# Changing a nanobody against dihydrofolate reductase

The target is dihydrofolate reductase from Micrococcaceae, a member of the enzyme family that reduces dihydrofolate to tetrahydrofolate. The site combines helices, loops and short stretches of strand, with both nonpolar and charged side chains. All structures and changes in binding described here are computed, not measured.

Target sequence: MGKLTFAMNVSLDGYTAARGDDLGWSMPDDELFQWWSDRVSATGLALYGRRLWEAMSSHWPTADQEPGATPAEIEFAQRWRDMPKVVFSSKPRPVNWNTRLVTGDAVPEIARLKAGEGGPIDIVGATLAAAAMRAGLIDEYVMVTHPVLVGGGTPFFTSLDHWVQLKLVETRAFPGGAVLARYDVRR

Starting nanobody (VHH), 122 residues: QVQLQESGGGLVQAGGSLRLSCAASGTTSSIAAMGWYRQAPGKERELVASITSVGRTNYADSVKGRFTISRDNAKNTVYLQMNSLKPEDTAVYYCAVNPNVLFARPTSLNYWGQGTQVTVSS

Modelled complex:
Amino acid sequence: MGKLTFAMNVSLDGYTAARGDDLGWSMPDDELFQWWSDRVSATGLALYGRRLWEAMSSHWPTADQEPGATPAEIEFAQRWRDMPKVVFSSKPRPVNWNTRLVTGDAVPEIARLKAGEGGPIDIVGATLAAAAMRAGLIDEYVMVTHPVLVGGGTPFFTSLDHWVQLKLVETRAFPGGAVLARYDVRR
Amino acid sequence: QVQLQESGGGLVQAGGSLRLSCAASGTTSSIAAMGWYRQAPGKERELVASITSVGRTNYADSVKGRFTISRDNAKNTVYLQMNSLKPEDTAVYYCAVNPNVLFARPTSLNYWGQGTQVTVSS
Repeated sequence: MGKLTFAMNVSLDGYTAARGDDLGWSMPDDELFQWWSDRVSATGLALYGRRLWEAMSSHWPTADQEPGATPAEIEFAQRWRDMPKVVFSSKPRPVNWNTRLVTGDAVPEIARLKAGEGGPIDIVGATLAAAAMRAGLIDEYVMVTHPVLVGGGTPFFTSLDHWVQLKLVETRAFPGGAVLARYDVRR
Repeated sequence: QVQLQESGGGLVQAGGSLRLSCAASGTTSSIAAMGWYRQAPGKERELVASITSVGRTNYADSVKGRFTISRDNAKNTVYLQMNSLKPEDTAVYYCAVNPNVLFARPTSLNYWGQGTQVTVSS
């Protein structure tokens, strides 16, 4: 059974994206970038909503060809291209970079994928994660909190009608001021 | 598509100042970071300075203390104030914007302007 993790950058005031889907506040230092790169390499399956997958696809698959790309960025581009992915979209669309399209309801498919024999599963992006969170499907939260208040945007957490107990598993501070906290869900 | 309009280049005496500006326009994606690269004849393009939407800056060592980057988020415009210019600052200066994607770094710029020439004479 695959462990479902929601791992994401978050502002200190609780947003995964600022207004206008702005992600620029979350640029990593070298150590945090390597942490994300290693996570991508270890991911058995990544689950994306359409908009975020399209944004990532606009840059990362060819980032190794850009002037000034660093060795770390070149390696990340390879890892991201190779990472197995599912993208959820209500409409048919072409997909690339080791990606499968799912046009049905996300929650039942996420539950089915967890029941399978895959490796660890990462859900990427707060909108898709909100559905999984409300359905009680998330097993682990990884919050990479950046030292910034962005004042609005897409929240990391959705409203729940019940409490969820968590166990702290890991903390780590990065040189740029981001703090990682990893929590397992207590069942 | 993002379109970039640069201005402010030119010829200046050593010790002088110039201010570059670059306005971004075009389609839908918010711009995560904006910055300046430069390329001298026969050299590779190098990062000069970048600035994120929250004001976090990065500078090449060769320009620290002399150049200042700033940004007007409402106008999607980035500025480079260049003081105490030296002949070795002579280059084509390119405005660039960072794509709005997860994990992008200051070096992950993928939209470029046409460039503006800066020439510093002794």

Numbering is sequential along each chain, with no antibody scheme applied. In the starting model, most contacts come from CDR3, the binder's third recognition loop, which reaches target residues including L23, F33, M56, H59 and E73. CDR1 and CDR2 meet the target loop carrying D22, W25 and M27. Each mutant is built from the running best and compared with it.

## L102E and T107S

Together, L102E and T107S reduce predicted affinity for the target. In CDR3, L102 rests against target M8, L23, L52 and M56, while its backbone hydrogen-bonds to target W60. Glutamate gains a hydrogen bond to target N9 but loses M8 and L52. Placing a charge among nonpolar groups is probably costly, though the change at binder 107, which hardly meets the target, may contribute.

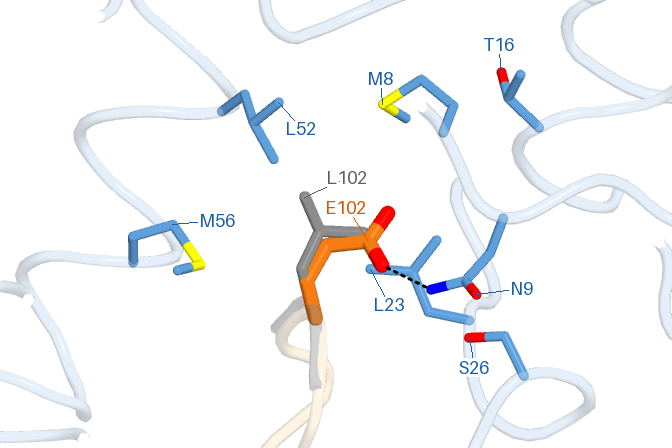
L102E near target M8, N9, L23, L52 and M56, with the old side chain gray, the new one orange and target residues blue. Here and below, any dashes link polar atoms that lie close in one sampled model; the description keeps to bonds found in a majority of the models.

## L102F

On this prediction, L102F would make binding weaker. Phenylalanine touches the same four target side chains as leucine and keeps the backbone hydrogen bond, so the contacts do not explain the loss. A larger, rigid ring may fit this space less comfortably, even though it is nonpolar.

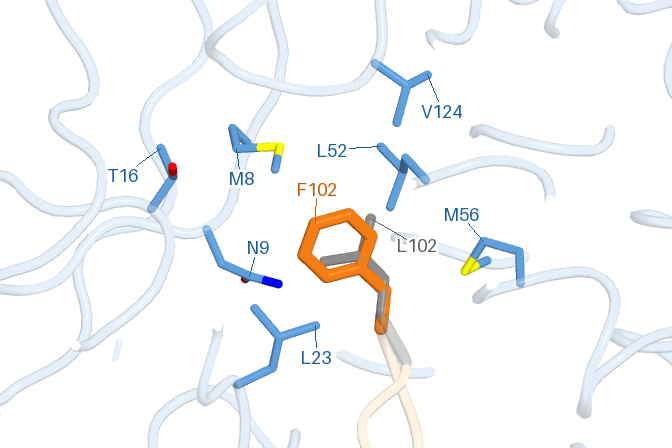
L102F among target M8, L23, L52, M56 and V124.

## A33K, L102V and P106E

A33K, L102V and P106E, when compared with the running best, produce much looser predicted binding. Beforehand, A33 in CDR1 and P106 in CDR3 both lean on target M27. The mutant cannot be placed reliably, so its contacts are unknown. Two charges beside a methionine and a shorter side chain at binder 102 could each do harm.

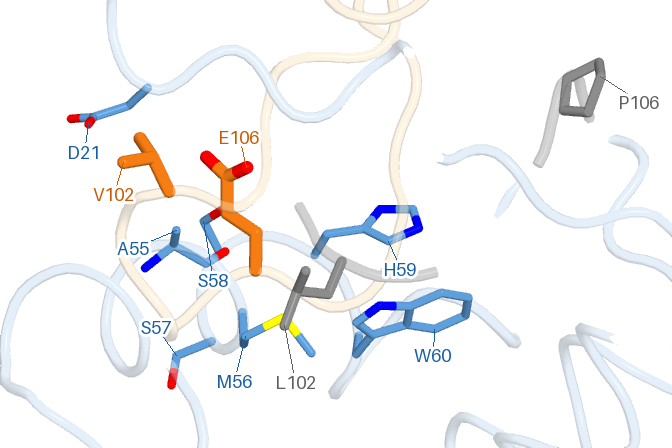
L102V and P106E laid onto the earlier pose, with target D21, M56, H59 and W60.

## R56G

The R56G substitution is about neutral with respect to predicted affinity. In CDR2, R56 only grazes target W25 and M27, and glycine makes no lasting contact, so there seems to be little to lose. The starting design remains the running best.

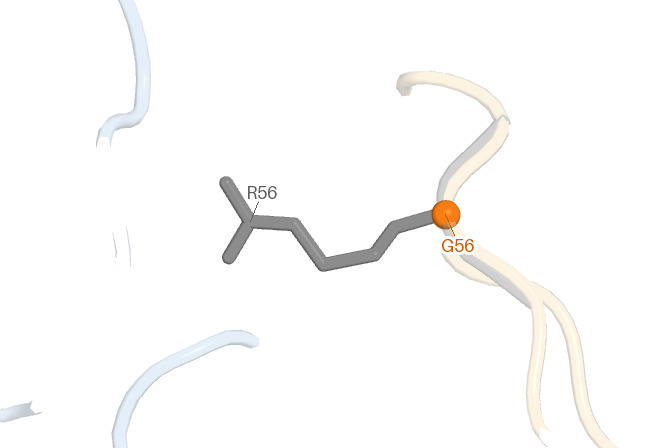
R56G with the old binder laid onto the new pose and no target residue close enough to draw.

## T52D and N110H

On this prediction, T52D with N110H would make binding stronger. Both positions keep their partners: D52 in CDR2 lies against target M27, and H110 in CDR3 against target H59 and E66. Binder R56 also gains a hydrogen bond to the backbone of target W25. That bond, or a better fit of histidine beside the acidic E66, might explain the gain, but neither change is isolated. Both are carried forward.

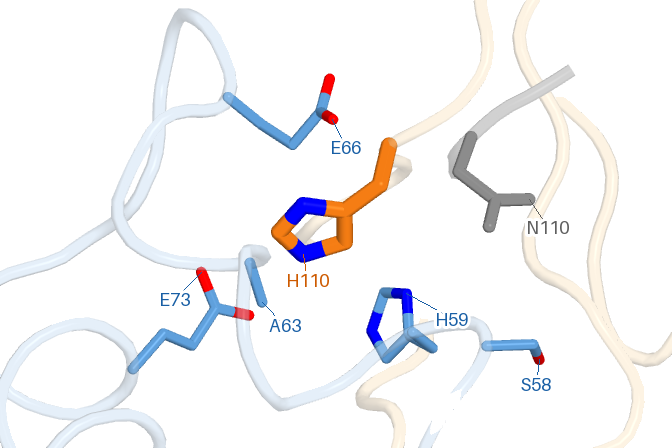
N110H near target H59, E66 and E73.

## V101I, L102F and H110D

V101I, L102F and H110D together produce looser predicted binding than the running best. In CDR3, I101 trades target M56 for W60, and F102 adds target V124. Binder D110 hydrogen-bonds to target H59 but brings a negative charge close to target E66. Repulsion there and the previously unfavorable phenylalanine plausibly outweigh the new contacts made by binder N98 and R105.

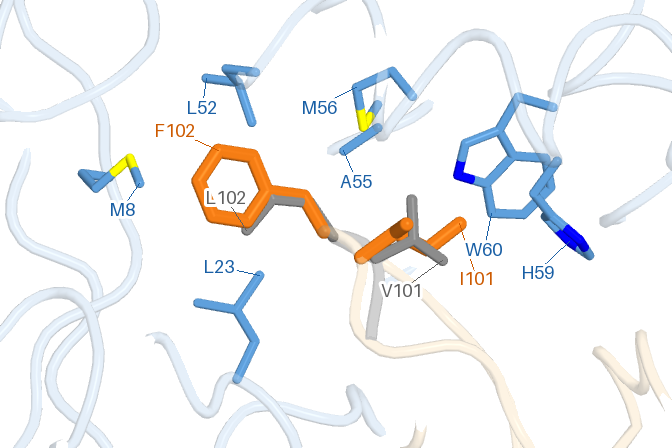
L102F and V101I among target M8, L23, L52, M56 and W60.

## N100H and H110N

The N100H and H110N substitutions greatly reduce predicted affinity. In CDR3, N100 hydrogen-bonds to the target backbone at D21 and L23, and histidine keeps only the L23 bond. The restored binder N110 hydrogen-bonds to target H59, while binder P99 loses its contact with H59. A compact amide probably bridges the target loop better than a ring, although undoing N110H may also cost something.

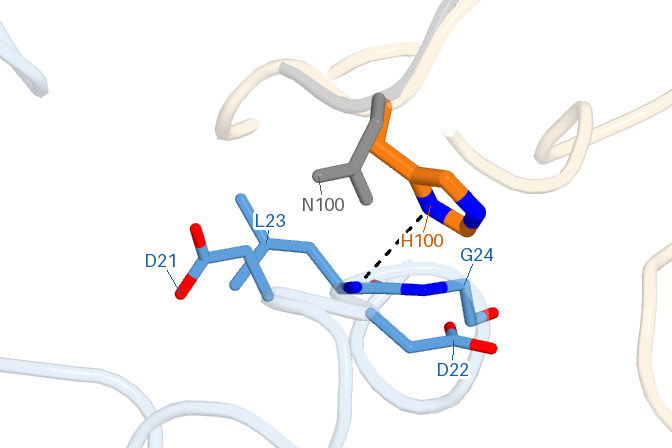
N100H beside target D21, D22, L23 and G24.

## T28I, I31L and A33I

On this prediction, T28I, I31L and A33I in CDR1 would make binding stronger. The binder shifts on the target, and position 31, previously without a stable partner, now meets target D21, R51, L52 and A55. Position 33 moves from target M27 to D22, while position 28 still has no lasting contact.

Binder T27, S29 and S30 pick up target S58, A55 and R51 respectively, as binder V54 and R56 release target W25 and binder S108 loses its bond to target E73. Broader engagement of CDR1 is a likely reason for the gain, though no single change can claim it. All three join the running best.

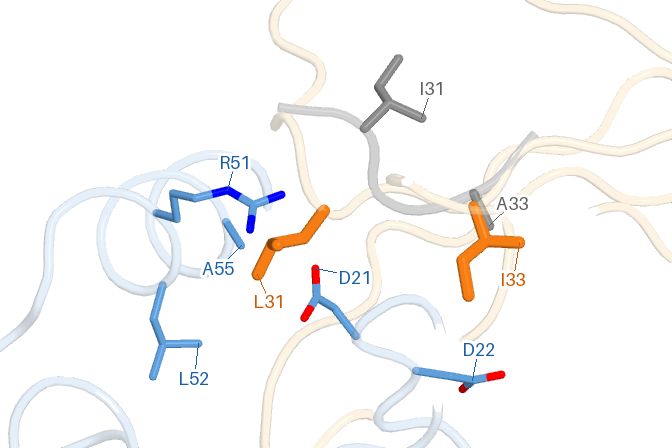
I31L and A33I near target D21, D22, R51, L52 and A55, with the old binder laid onto the new pose.

## L31Y, L102I and F103N

L31Y, L102I and F103N produce much looser modelled binding than the running best. Binder Y31 keeps leucine's partners, but I102 loses target L23. In CDR3, F103 sits among target F33, W36, M56 and F76, and asparagine reaches only the first two. The thinner nonpolar packing at 102 and 103 is the likeliest cause.

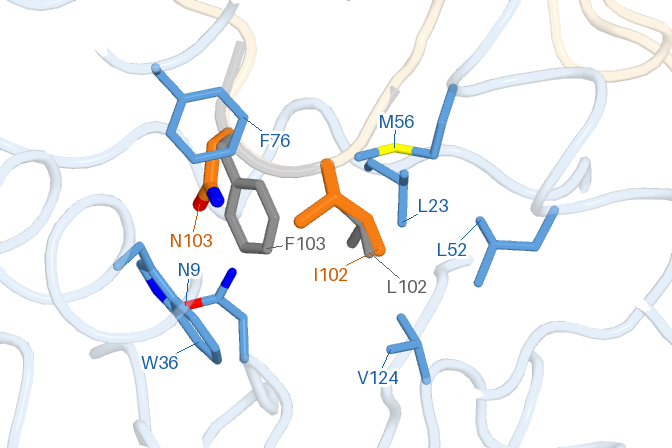
L102I and F103N among target L23, W36, L52, M56 and F76.

## I33E

The I33E substitution reduces predicted affinity for the target. Isoleucine rests against target D22, whereas glutamate finds no stable partner, and binder T27 and L109 also lose their contacts. Because target D22 is itself acidic, repulsion may keep the new side chain away.

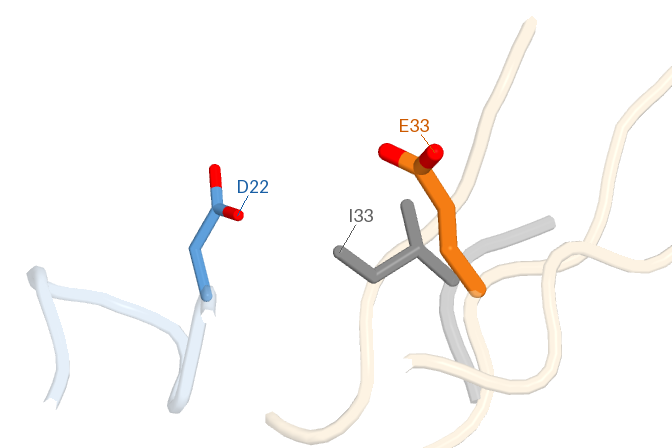
I33E beside target D22.

## A104W and T107L

On this prediction, A104W with T107L would make binding much weaker. In CDR3, tryptophan at 104 only brushes target M27, P28 and W60, as alanine does. Leucine cannot replace the hydrogen bond from binder T107 to target E73. Binder R105 forms a salt bridge with E73 but loses its bond to the backbone of target D29, and binder T27 and R56 lose contacts too. The missing hydroxyl, the added bulk or both could be responsible.

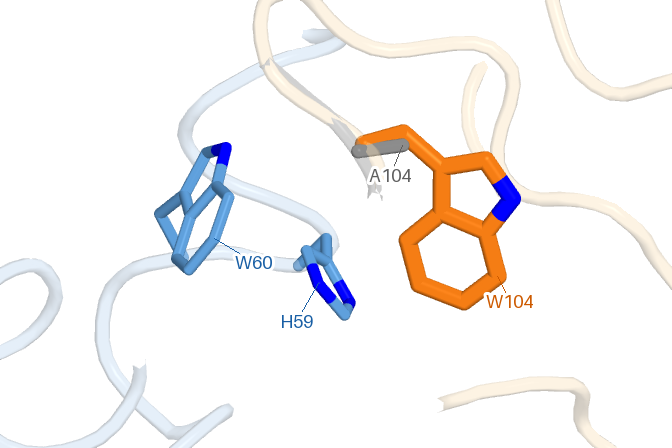
A104W near target H59 and W60.

## D52P, V54L and V101T

D52P, V54L and V101T produce predicted binding roughly equivalent to that of the running best. In CDR2, P52 loosens a contact with target G20, and L54 stays peripheral. In CDR3, T101 gives up target A55 but keeps M56 and H59, and now hydrogen-bonds to W60. Elsewhere CDR1 gains contacts and CDR2 loses some, so the effects may cancel. These changes are not kept.

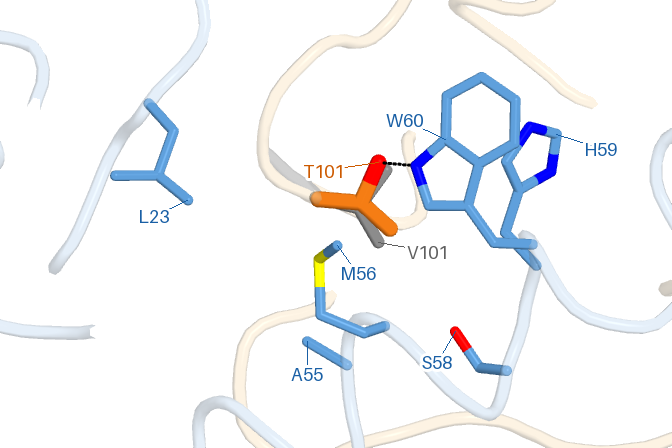
V101T among target A55, M56, H59 and W60.

## S108T

The S108T substitution lowers predicted affinity. Either side chain at this CDR3 position only skims target H59 and E73, so the local contacts offer no explanation. Binder S53 loses a hydrogen bond to target D21 and binder L109 leaves target M27, suggesting an indirect effect of the extra methyl group.

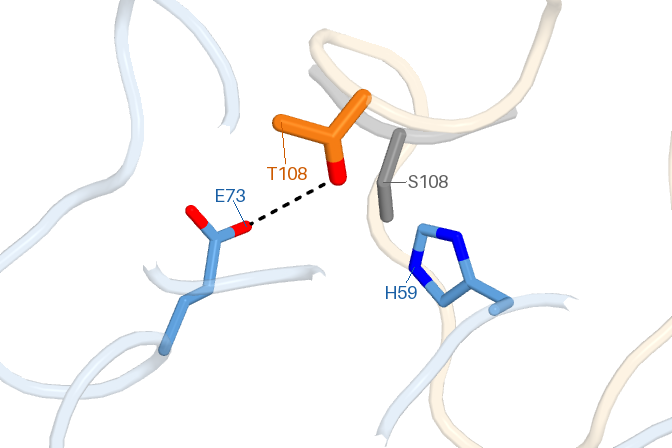
S108T near target H59 and E73.

## N100S and Y111F

On this prediction, N100S with Y111F would make binding far weaker. No dependable pose emerges, so only the old contacts can guide us. Serine may be too short to reproduce asparagine's bonds to the backbone of target D21 and L23. In CDR3, Y111 hydrogen-bonds to target H59, and phenylalanine lacks its hydroxyl.

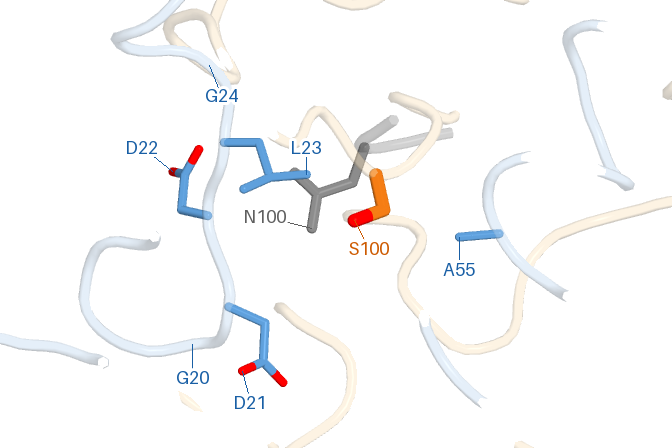
N100S laid onto the earlier pose, beside target D21, D22, L23 and G24.

## F103G

F103G, when compared with the running best, produces much looser predicted binding. Removing the ring gives up packing against target F33, W36, M56 and F76, leaving only glancing contacts. Binder R105 rearranges, and binder Y111 loses its bond to target H59. This single change isolates the importance of F103, which probably anchors CDR3 in the aromatic pocket, although glycine may also make the loop more flexible.

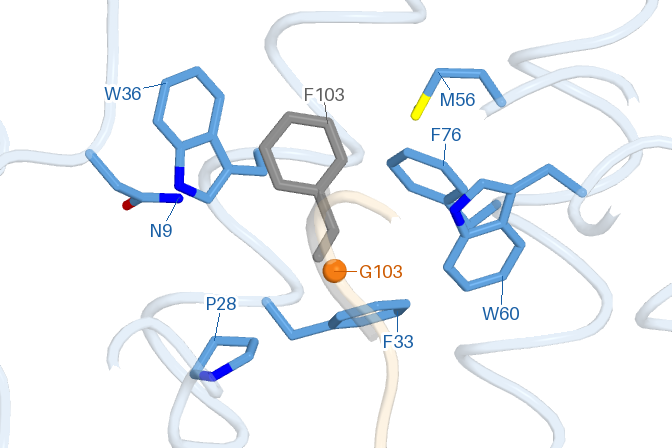
F103G among target F33, W36, M56 and F76.

## S30P

The S30P substitution enhances predicted affinity for the target. In CDR1, serine's hydrogen bond to target R51 gives way to proline packing against target R51, E54 and A55. Binder S108 regains its bond to target E73, while binder L31, I33 and S53 each lose a contact. Proline may help by covering more of the helix surface and stiffening its own loop. The change is carried forward.

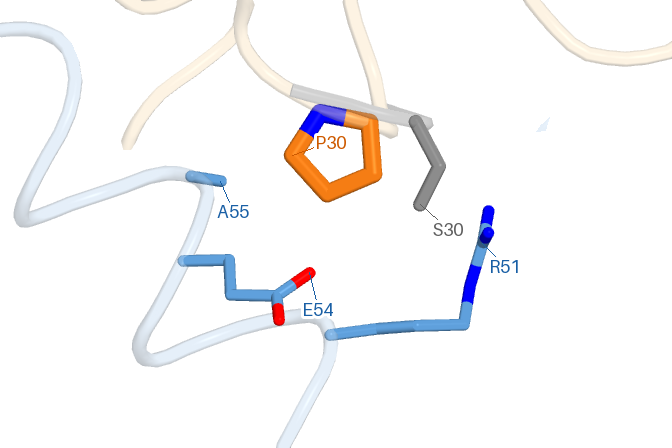
S30P beside target R51, E54 and A55.

## S29A and F103H

On this prediction, S29A with F103H would make binding much weaker. In the running best, S29 in CDR1 touches target A55 and F103 occupies the aromatic pocket. The mutant's placement is too uncertain to assign contacts. Histidine's smaller, more polar ring probably suits that pocket poorly, but S29A may share responsibility.

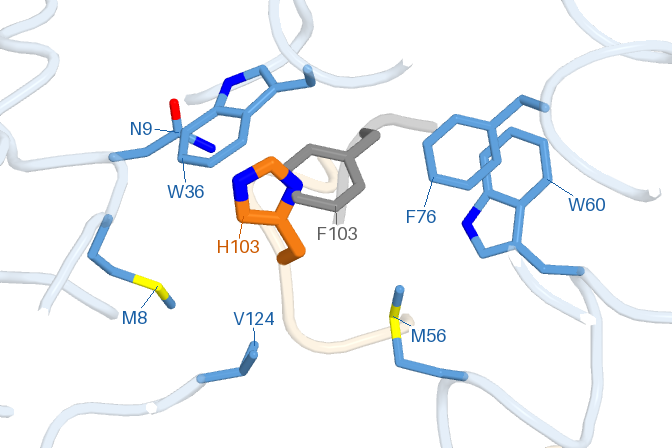
F103H laid onto the earlier pose, near target W36, M56, W60 and F76.

## P30L and L102N

P30L and L102N produce far looser predicted binding than the running best. Again the model settles on no trustworthy arrangement. One change removes the proline that lies against target R51, E54 and A55, and the other puts a polar amide where leucine meets target M8, L23, L52 and M56. Either could account for the loss.

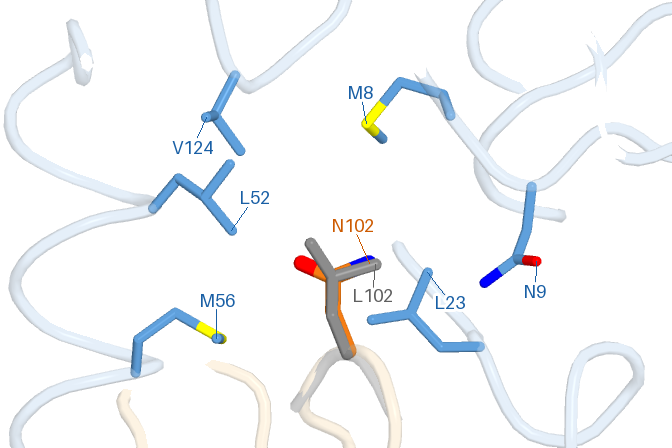
L102N with target M8, L23, L52 and M56.

## The final design

The overall best is the S30P mutant, which carries T28I, S30P, I31L, A33I, T52D and N110H relative to the start. It is predicted to bind far better than the starting nanobody, and its interface is modelled with confidence.

Final sequence: QVQLQESGGGLVQAGGSLRLSCAASGTISPLAIMGWYRQAPGKERELVASIDSVGRTNYADSVKGRFTISRDNAKNTVYLQMNSLKPEDTAVYYCAVNPNVLFARPTSLHYWGQGTQVTVSS

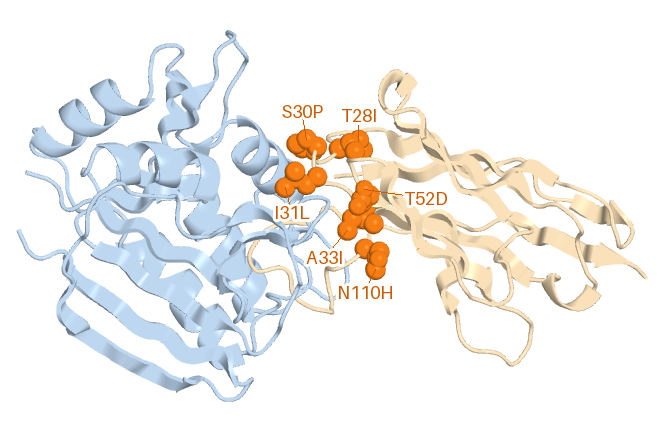
The whole final complex, with the target pale blue, the binder pale orange and side chains that differ from the start as orange spheres.

## What this target wants from a binder

The predictions favor a nonpolar CDR3 core of a particular shape: leucine at 102 against target M8, L23, L52 and M56, and phenylalanine at 103 against target F33, W36, M56 and F76. Single changes support both choices. Beside them, binder 101 appears to suit valine, with the similarly sized threonine tolerated in one combination.

Around this core, the favored designs keep polar partners. Binder N100 bonds to the target backbone at D21 and L23, binder R105 pairs with target D30, binder T107 and S108 bond to target E73, and binder Y111 bonds to target H59. In CDR1, the predictions favor proline at 30 against the target helix. Binder I28, L31 and I33 are supported only as a group, as are D52 and H110.

The predictions argue against removing the ring at binder 103, adding one at 102, placing glutamate at 33 near target D22, or using threonine at 108. With less certainty, because the changes come in combinations, they also disfavor polar side chains at 102 or 103, replacements for N100, and an acid at 110 beside target E66.